# Substitutions in a minibinder against a HicA family toxin

The binder covered a patch of β-strands and two adjoining loops on its target, a HicA family toxin from a type II toxin-antitoxin system. The strands offered aliphatic side chains bordered by charged ones, while the loops presented glycines, polar residues and accessible backbone.

Target sequence: MMQKLPALSGRETARVFERLGWEIARQRGSHIILVKKGHGVTLSVPDHKEIAKGTLRKLVNLAGITVEEFLDAMR

Starting minibinder, 74 residues: QDIRFDPSAYSPAELRSLILGFRRLARGEGIATPEIRRAVRRAQRLVREGRIEAARREALRVLKLIFAELDAQQ

Folding the sequences together gives this model.
């Protein structure tokens, strides 16, 4: 049932969300900020070497997608 | 600040959603300062009034304020 999320950096995570149609609003600074046209959510990805799995799961949920959909875009 | 997207192509409905997303982010990060709250309200009002170019500018200002607060907390 539950898909296993891999170890990803903030930058790798942002890249996956770009593949899912999110647009980087800011690449620099403490957080990578992403937006999606028509979406009422703004994603804030900590620019860390490795994102905590709980944080990554929260971002996936906020984006309104499943873990499976996220993993499919990662490949 | 390096704002890398261009809201000039956003429709009024898309801009409304964008502003809501900024408001939610500010609240979720604990950075909804009085200045950010005022800027969000102004941006939302501008959309309601059909002043879309002004709303775009104010939405970008909201985002810049959010960037500054996020960076200041680090």
């Amino acid at each position: 049932m539950m898909q296993k999320l891999p170890a990803l950096s903030g930058r790798e995570t942002a890249r996956v969300f770009e593949r899912l149609g999110w647009e980087i609003a800011r690449q620099r600074g403490s957080h990578i900020i992403l937006v999606k046209k028509g979406h009422g959510v703004t994603l804030s990805v900590p620019d860390h070497k490795e994102i905590a799995k709980g944080t990554l799961r929260k971002l996936v949920n906020l984006a309104g997608i499943t873990v499976e959909e996220f993993l499919d875009a990662m490949r | 600040q390096d704002i890398r997207f261009d809201p000039s192509a956003y429709s009024p409905a898309e801009l409304r959603s964008l502003i809501l997303g900024f408001r939610r982010l500010a609240r979720g990060e604990g950075i909804a300062t009085p200045e950010i709250r005022r800027a969000v309200r102004r941006a939302q009002r501008l959309v309601r009034e059909g002043r879309i170019e002004a709303a775009r500018r104010e939405a970008l200002r909201v985002l810049k304020l959010i960037f500054a607060e996020l960076d200041a907390q680090q």

The binder's N-terminal loop ran beside target E23 to Q27. Helix 1 lay across target V35 and the loop from K37 to T42, and helix 3 met target R26, S30, H31 and I33.

All structures and binding effects described here were computed, not measured. Each mutant was compared with the parent sequence, meaning the best design up to that point, and substitutions always refer to the binder.

## D2N+S17L

D2N+S17L was predicted to strengthen binding. Binder D2 had only grazed target A25 and R26, whereas N2 rested against R26. In helix 1, L17 kept the serine's contact with target G38 and also reached G40. Glycines leave backbone exposed for a nonpolar side chain to cover, which may have suited leucine, although the substitutions were not tested separately. This mutant became the parent sequence.

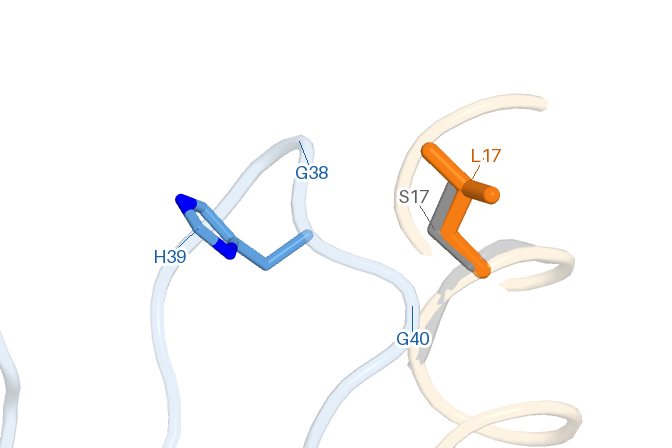
Close-up of S17L, with the old side chain in gray, the new one in orange and target G38, H39 and G40 in blue. The close-ups each come from a single predicted structure, whose polar contacts are dashed; the discussion ignores those that don't recur across predictions.

## Y10F+G21N

Predicted affinity decreased sharply with Y10F+G21N, and no reliable complex emerged. In the parent sequence, binder Y10 hydrogen-bonded to target E23 and lay against K37, while the backbone of binder G21 bonded to target T42. Phenylalanine lacks the tyrosine hydroxyl, and asparagine adds a side chain where helix 1 came close to the target. Either could have been responsible, and neither was kept.

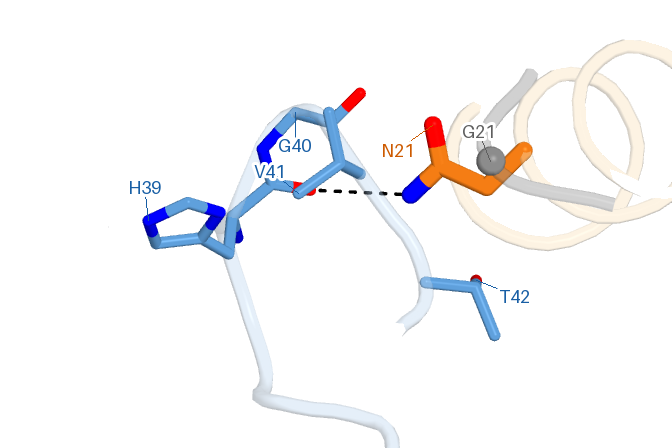
G21N beside target H39, G40, V41 and T42.

## F5D+L70V

F5D+L70V was predicted to weaken binding greatly, leaving the binder's placement uncertain. Binder F5 had covered target A25 and V35, a nonpolar patch where a carboxylate would probably be costly to bury. In helix 3, L70 had leaned on target H31 and made a backbone hydrogen bond to S30, an arrangement that the shorter valine may have supported less well. The parent sequence stood.

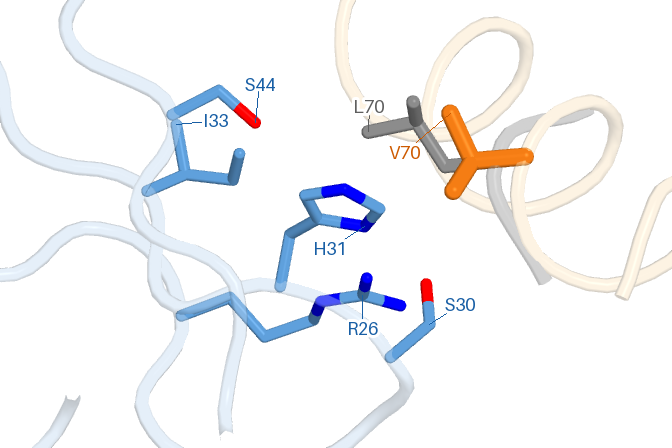
L70V laid onto the parent sequence's pose, near target S30, H31 and I33.

## Y10N+Q74S

With Y10N+Q74S, predicted affinity decreased. Binder N10 lost the tyrosine's hydrogen bond to target E23 and scarcely reached K37. At the binder's C-terminus, S74 only brushed target S30, against which Q74 had rested. Both replacements appeared too short to maintain the old contacts, and the pair was dropped.

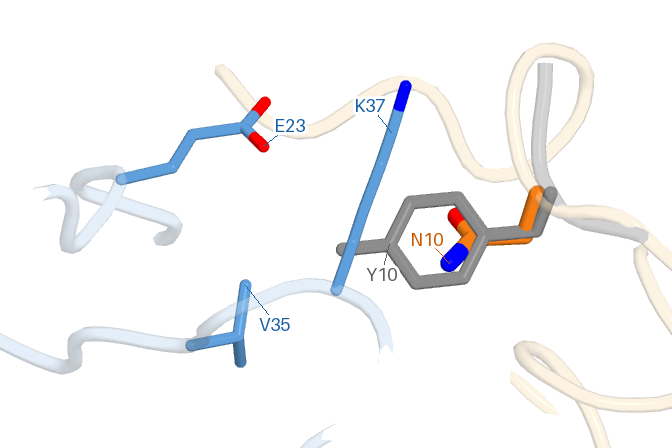
Y10N with target E23, V35 and K37.

## L17F+L70I

The L17F+L70I mutant was predicted to bind more weakly and was set aside. Binder F17 touched target H39 as well as G38 and G40, while binder I70 stayed on target H31 but lost the backbone hydrogen bond to S30. The β-branched isoleucine may have sat less comfortably in helix 3. Whichever substitution carried the cost, wider contact at position 17 did not make the pair favorable.

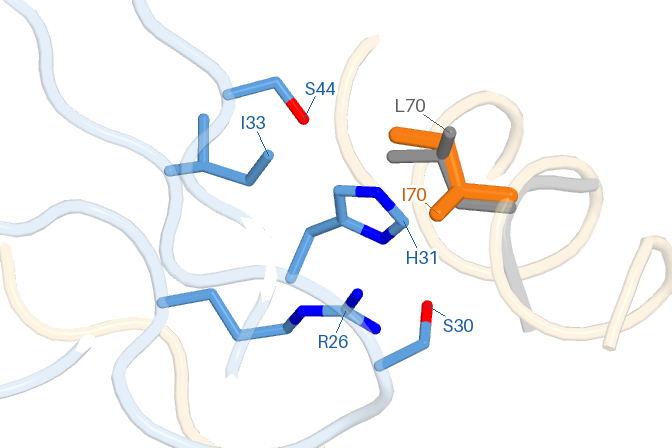
L70I among target R26, S30, H31, I33 and S44.

## I3M+Y10E

I3M+Y10E decreased predicted affinity and was not carried forward. Binder M3, like the isoleucine before it, made only glancing contact with target A25. Binder E10 remained against target K37 but gave up the hydrogen bond to E23. Glutamate can complement a lysine, but here it would also bring negative charge near target E23, a plausible source of the loss.

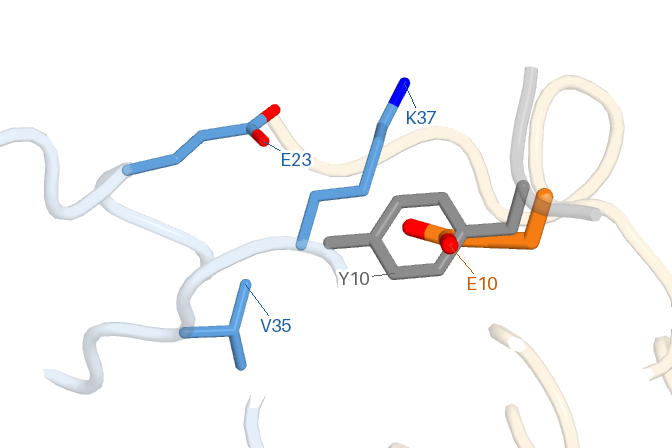
Y10E near target E23, V35 and K37.

## F5L+F67V

F5L+F67V was predicted to strengthen binding substantially. Binder L5 gave up the phenylalanine's contact with target V35 but stayed on A25 and formed a backbone-to-backbone hydrogen bond with it. In helix 3, V67 retained contact with target R26 and lost I33.

Neighboring contacts changed too. Binder N2 gained a main-chain hydrogen bond with target Q27 and contact with R28, and binder I3 settled against target R26, although binder L70 lost its backbone bond to target S30. The smaller side chains may together have let the N-terminal loop pair more closely with the target strand. This mutant became the parent sequence, retaining N2 and L17.

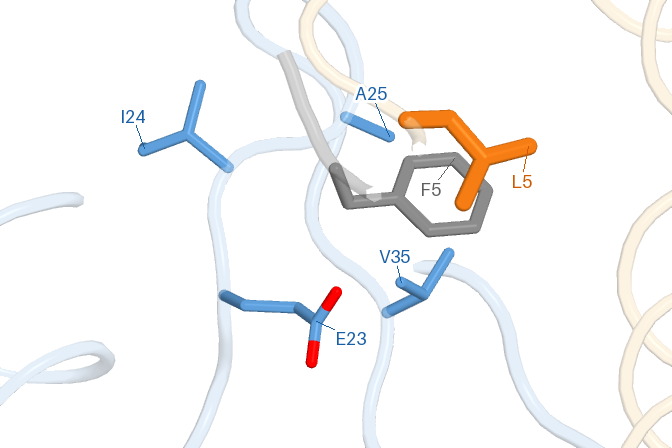
F5L alongside target E23, I24, A25 and V35.

## Y10L+D71T

A large decrease in predicted affinity followed Y10L+D71T, which gave no dependable binding geometry. Binder D71 had formed a salt bridge with target R26 and hydrogen bonds to the backbone and side chain of target S30. Threonine cannot supply that charge, and leucine at position 10 cannot reproduce the tyrosine's bond to target E23. Both losses may have contributed, and the mutant was discarded.

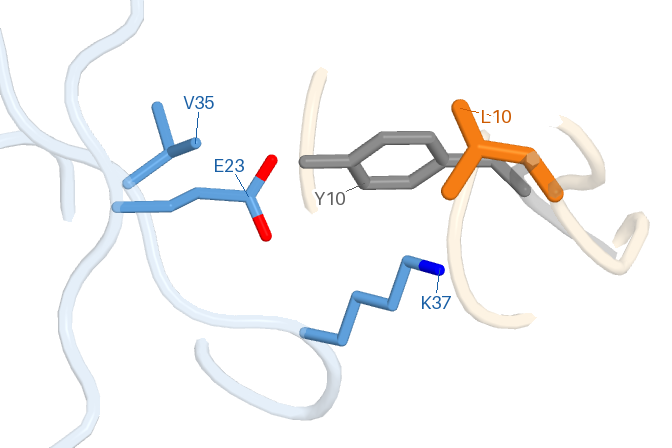
Y10L superimposed on the parent sequence's pose, with target E23, V35 and K37.

## E29Q+D71H

E29Q+D71H was predicted to weaken binding severely, and the complex could not be modelled with confidence. Binder E29, in helix 1, had only skimmed target S44, whereas binder D71 had engaged target R26 and S30. Exchanging that carboxylate for a larger, mostly neutral histidine therefore seemed the likelier cause. Neither substitution was retained.

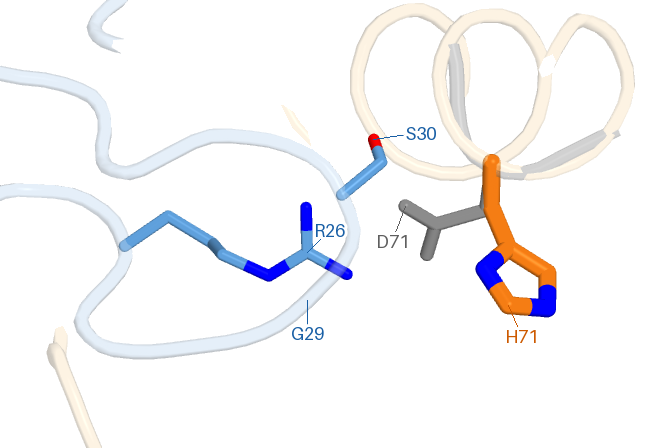
D71H placed on the parent sequence's pose, beside target R26, G29 and S30.

## L20I+D71Y

For L20I+D71Y, predicted affinity decreased steeply, so the parent sequence remained. The mutant had no trustworthy bound structure, leaving only the old contacts to interpret. Binder L20 had hardly touched target G40. Tyrosine at binder position 71 removed the charge partner of target R26 and may also have crowded the target loop around S30.

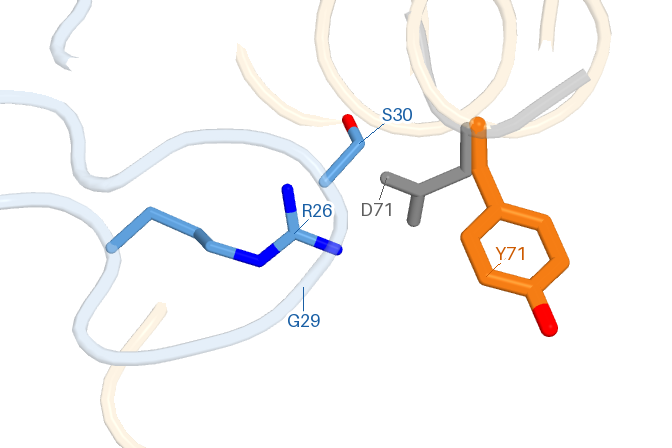
D71Y overlaid on the parent sequence's pose, with target R26, G29 and S30.

## N2D+L17S

N2D+L17S left predicted affinity about the same. Binder D2 stayed against target R28 and bonded to its backbone, replacing the main-chain bond to Q27. Binder S17 touched target G38 but no longer G40. Hydrogen bonds from binder R4 to target Q27 and from binder A9 to target K37 also disappeared.

This mutant reversed the earlier favorable D2N+S17L, suggesting that the pair mattered less once L5 and V67 were present. The contacts did not explain why the losses cost so little. The parent sequence kept N2 and L17.

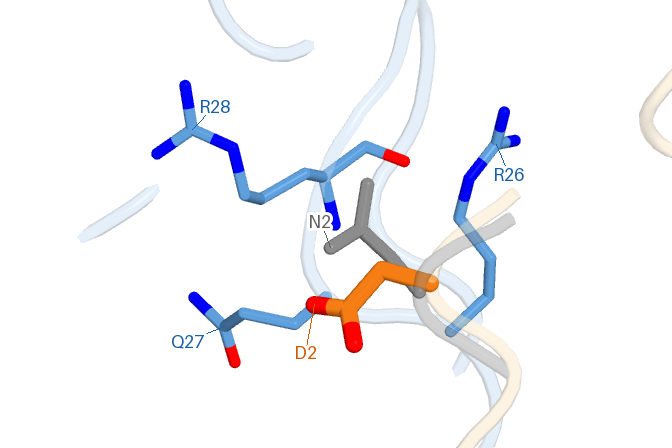
N2D next to target R26, Q27 and R28.

## N2H+L70Y

Predicted binding was essentially unchanged by N2H+L70Y, which was not adopted. Binder H2 lost the asparagine's backbone bond to target Q27 and its contact with R28, merely grazing R26 and Q27. Binder Y70 extended from target H31 to I33 and S44, hydrogen-bonding to the serine, and binder E29 gained a salt bridge with target K58. These gains may have offset the losses near the binder's N-terminus.

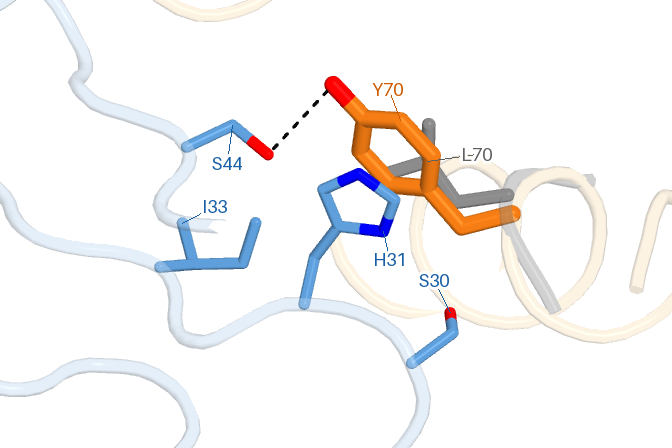
L70Y with target S30, H31, I33 and S44.

## N2D+A9R

N2D+A9R made no appreciable difference to predicted affinity, and the parent sequence stood. Binder D2 again traded the bond with target Q27 for one to the backbone of R28. Binder R9 made the same hydrogen bond to target K37 as alanine had. That bond used the binder's backbone, which probably explains why it survived such a different side chain.

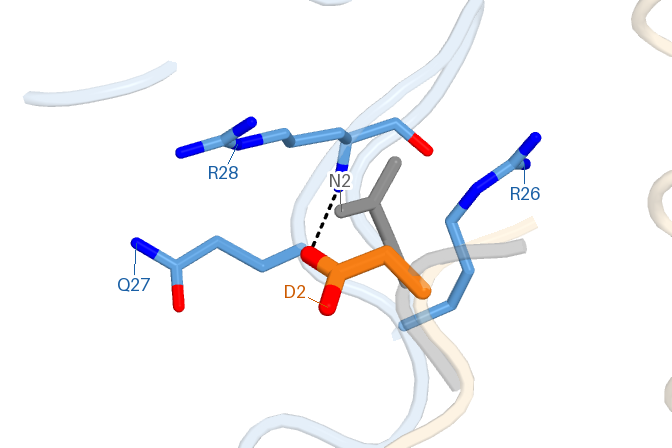
N2D and the target segment comprising R26, Q27 and R28.

## G21L+V67M

G21L+V67M was predicted to weaken binding drastically, with no convincing bound arrangement, and was dropped. Binder G21 had bonded through its backbone to target T42, and binder V67 had rested on target R26. Leucine, like asparagine earlier, may have been too large for position 21. Methionine also returned bulk to position 67, however, so the glycine's role was not isolated.

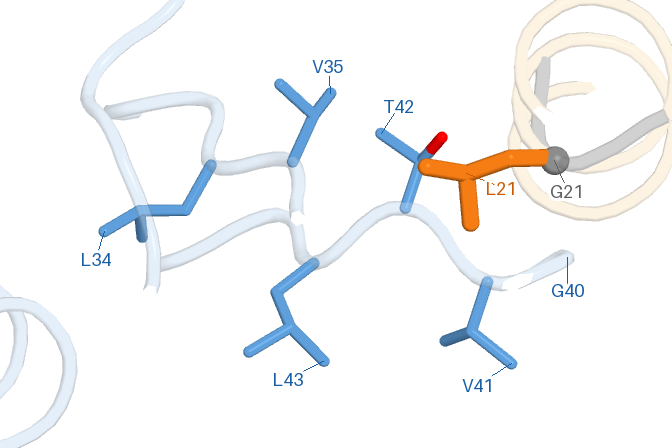
G21L laid onto the parent sequence's pose, near target V35, G40, V41 and T42.

## L17Y+L70K

Predicted affinity decreased greatly for L17Y+L70K, and its position on the target was unresolved. Binder L17 had covered target G38 and G40, and binder L70 had contacted target H31. Tyrosine may have been too bulky against the target loop, while lysine may have been unwelcome near target I33 and the positively charged R26. Both leucines stayed in the parent sequence.

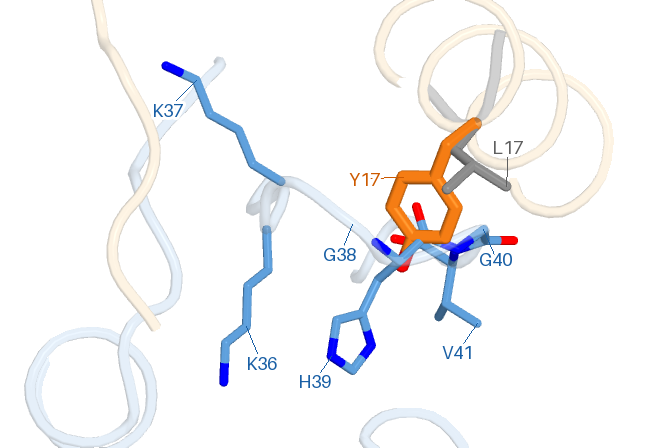
L17Y superimposed on the parent sequence's pose, beside target K36 through V41.

## L5Q+D71W

L5Q+D71W was predicted to weaken binding by a wide margin and yielded no reliable complex. Glutamine put a polar group where binder L5 had lain on target A25. Tryptophan replaced the carboxylate that had held target R26 and S30 with a large ring system. Either mismatch could have disrupted the interface, and the mutant was not kept.

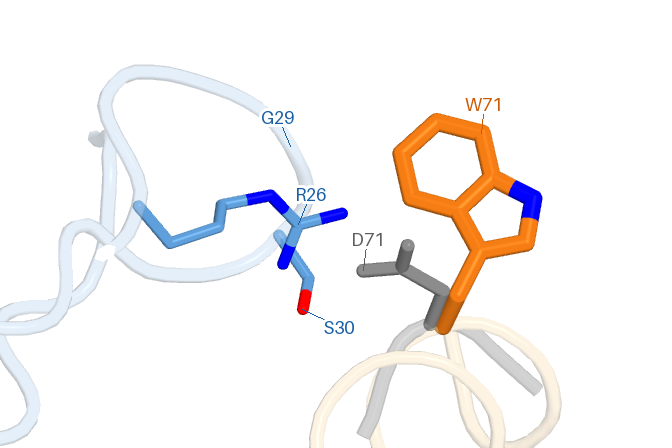
D71W placed on the parent sequence's pose, near target R26, G29 and S30.

## The best design and what the predictions favored

The best design carried D2N+F5L+S17L+F67V. Its predicted affinity was far higher than that of the starting sequence, and its interface was modelled with confidence.

Final sequence: QNIRLDPSAYSPAELRLLILGFRRLARGEGIATPEIRRAVRRAQRLVREGRIEAARREALRVLKLIVAELDAQQ

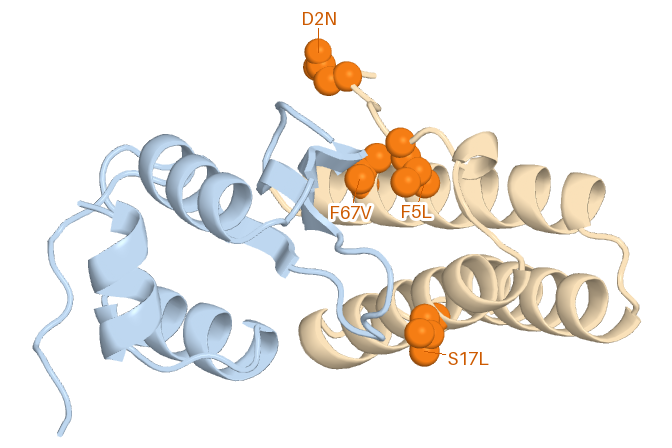
The whole final complex, with the target in pale blue, the binder in pale orange and side chains that differ from the start as orange spheres.

Because every mutant combined two substitutions, preferences at single positions remained inferences. Along target A25 to Q27, the predictions favored backbone pairing with the binder's N-terminal loop, best supported by leucine at binder position 5 together with valine at 67. They also favored tyrosine at binder position 10, spanning target E23 and K37, and glycine at binder position 21, close to target T42. Around that glycine, the nonpolar L18, F22 and L25 covered target V35, T42 and S44, though they were never varied. In helix 3, aspartate at 71 suited target R26 and S30, and every mutant lacking it fared far worse.

There was more latitude elsewhere in the binder. In the combinations tried, position 2 accepted asparagine, aspartate or histidine, position 9 alanine or arginine, position 17 leucine or serine, and position 70 leucine or tyrosine. The predictions argued against polar residues at 5, aromatic residues at 17, and β-branched residues or lysine at 70, and against replacing binder Y10, G21 or D71.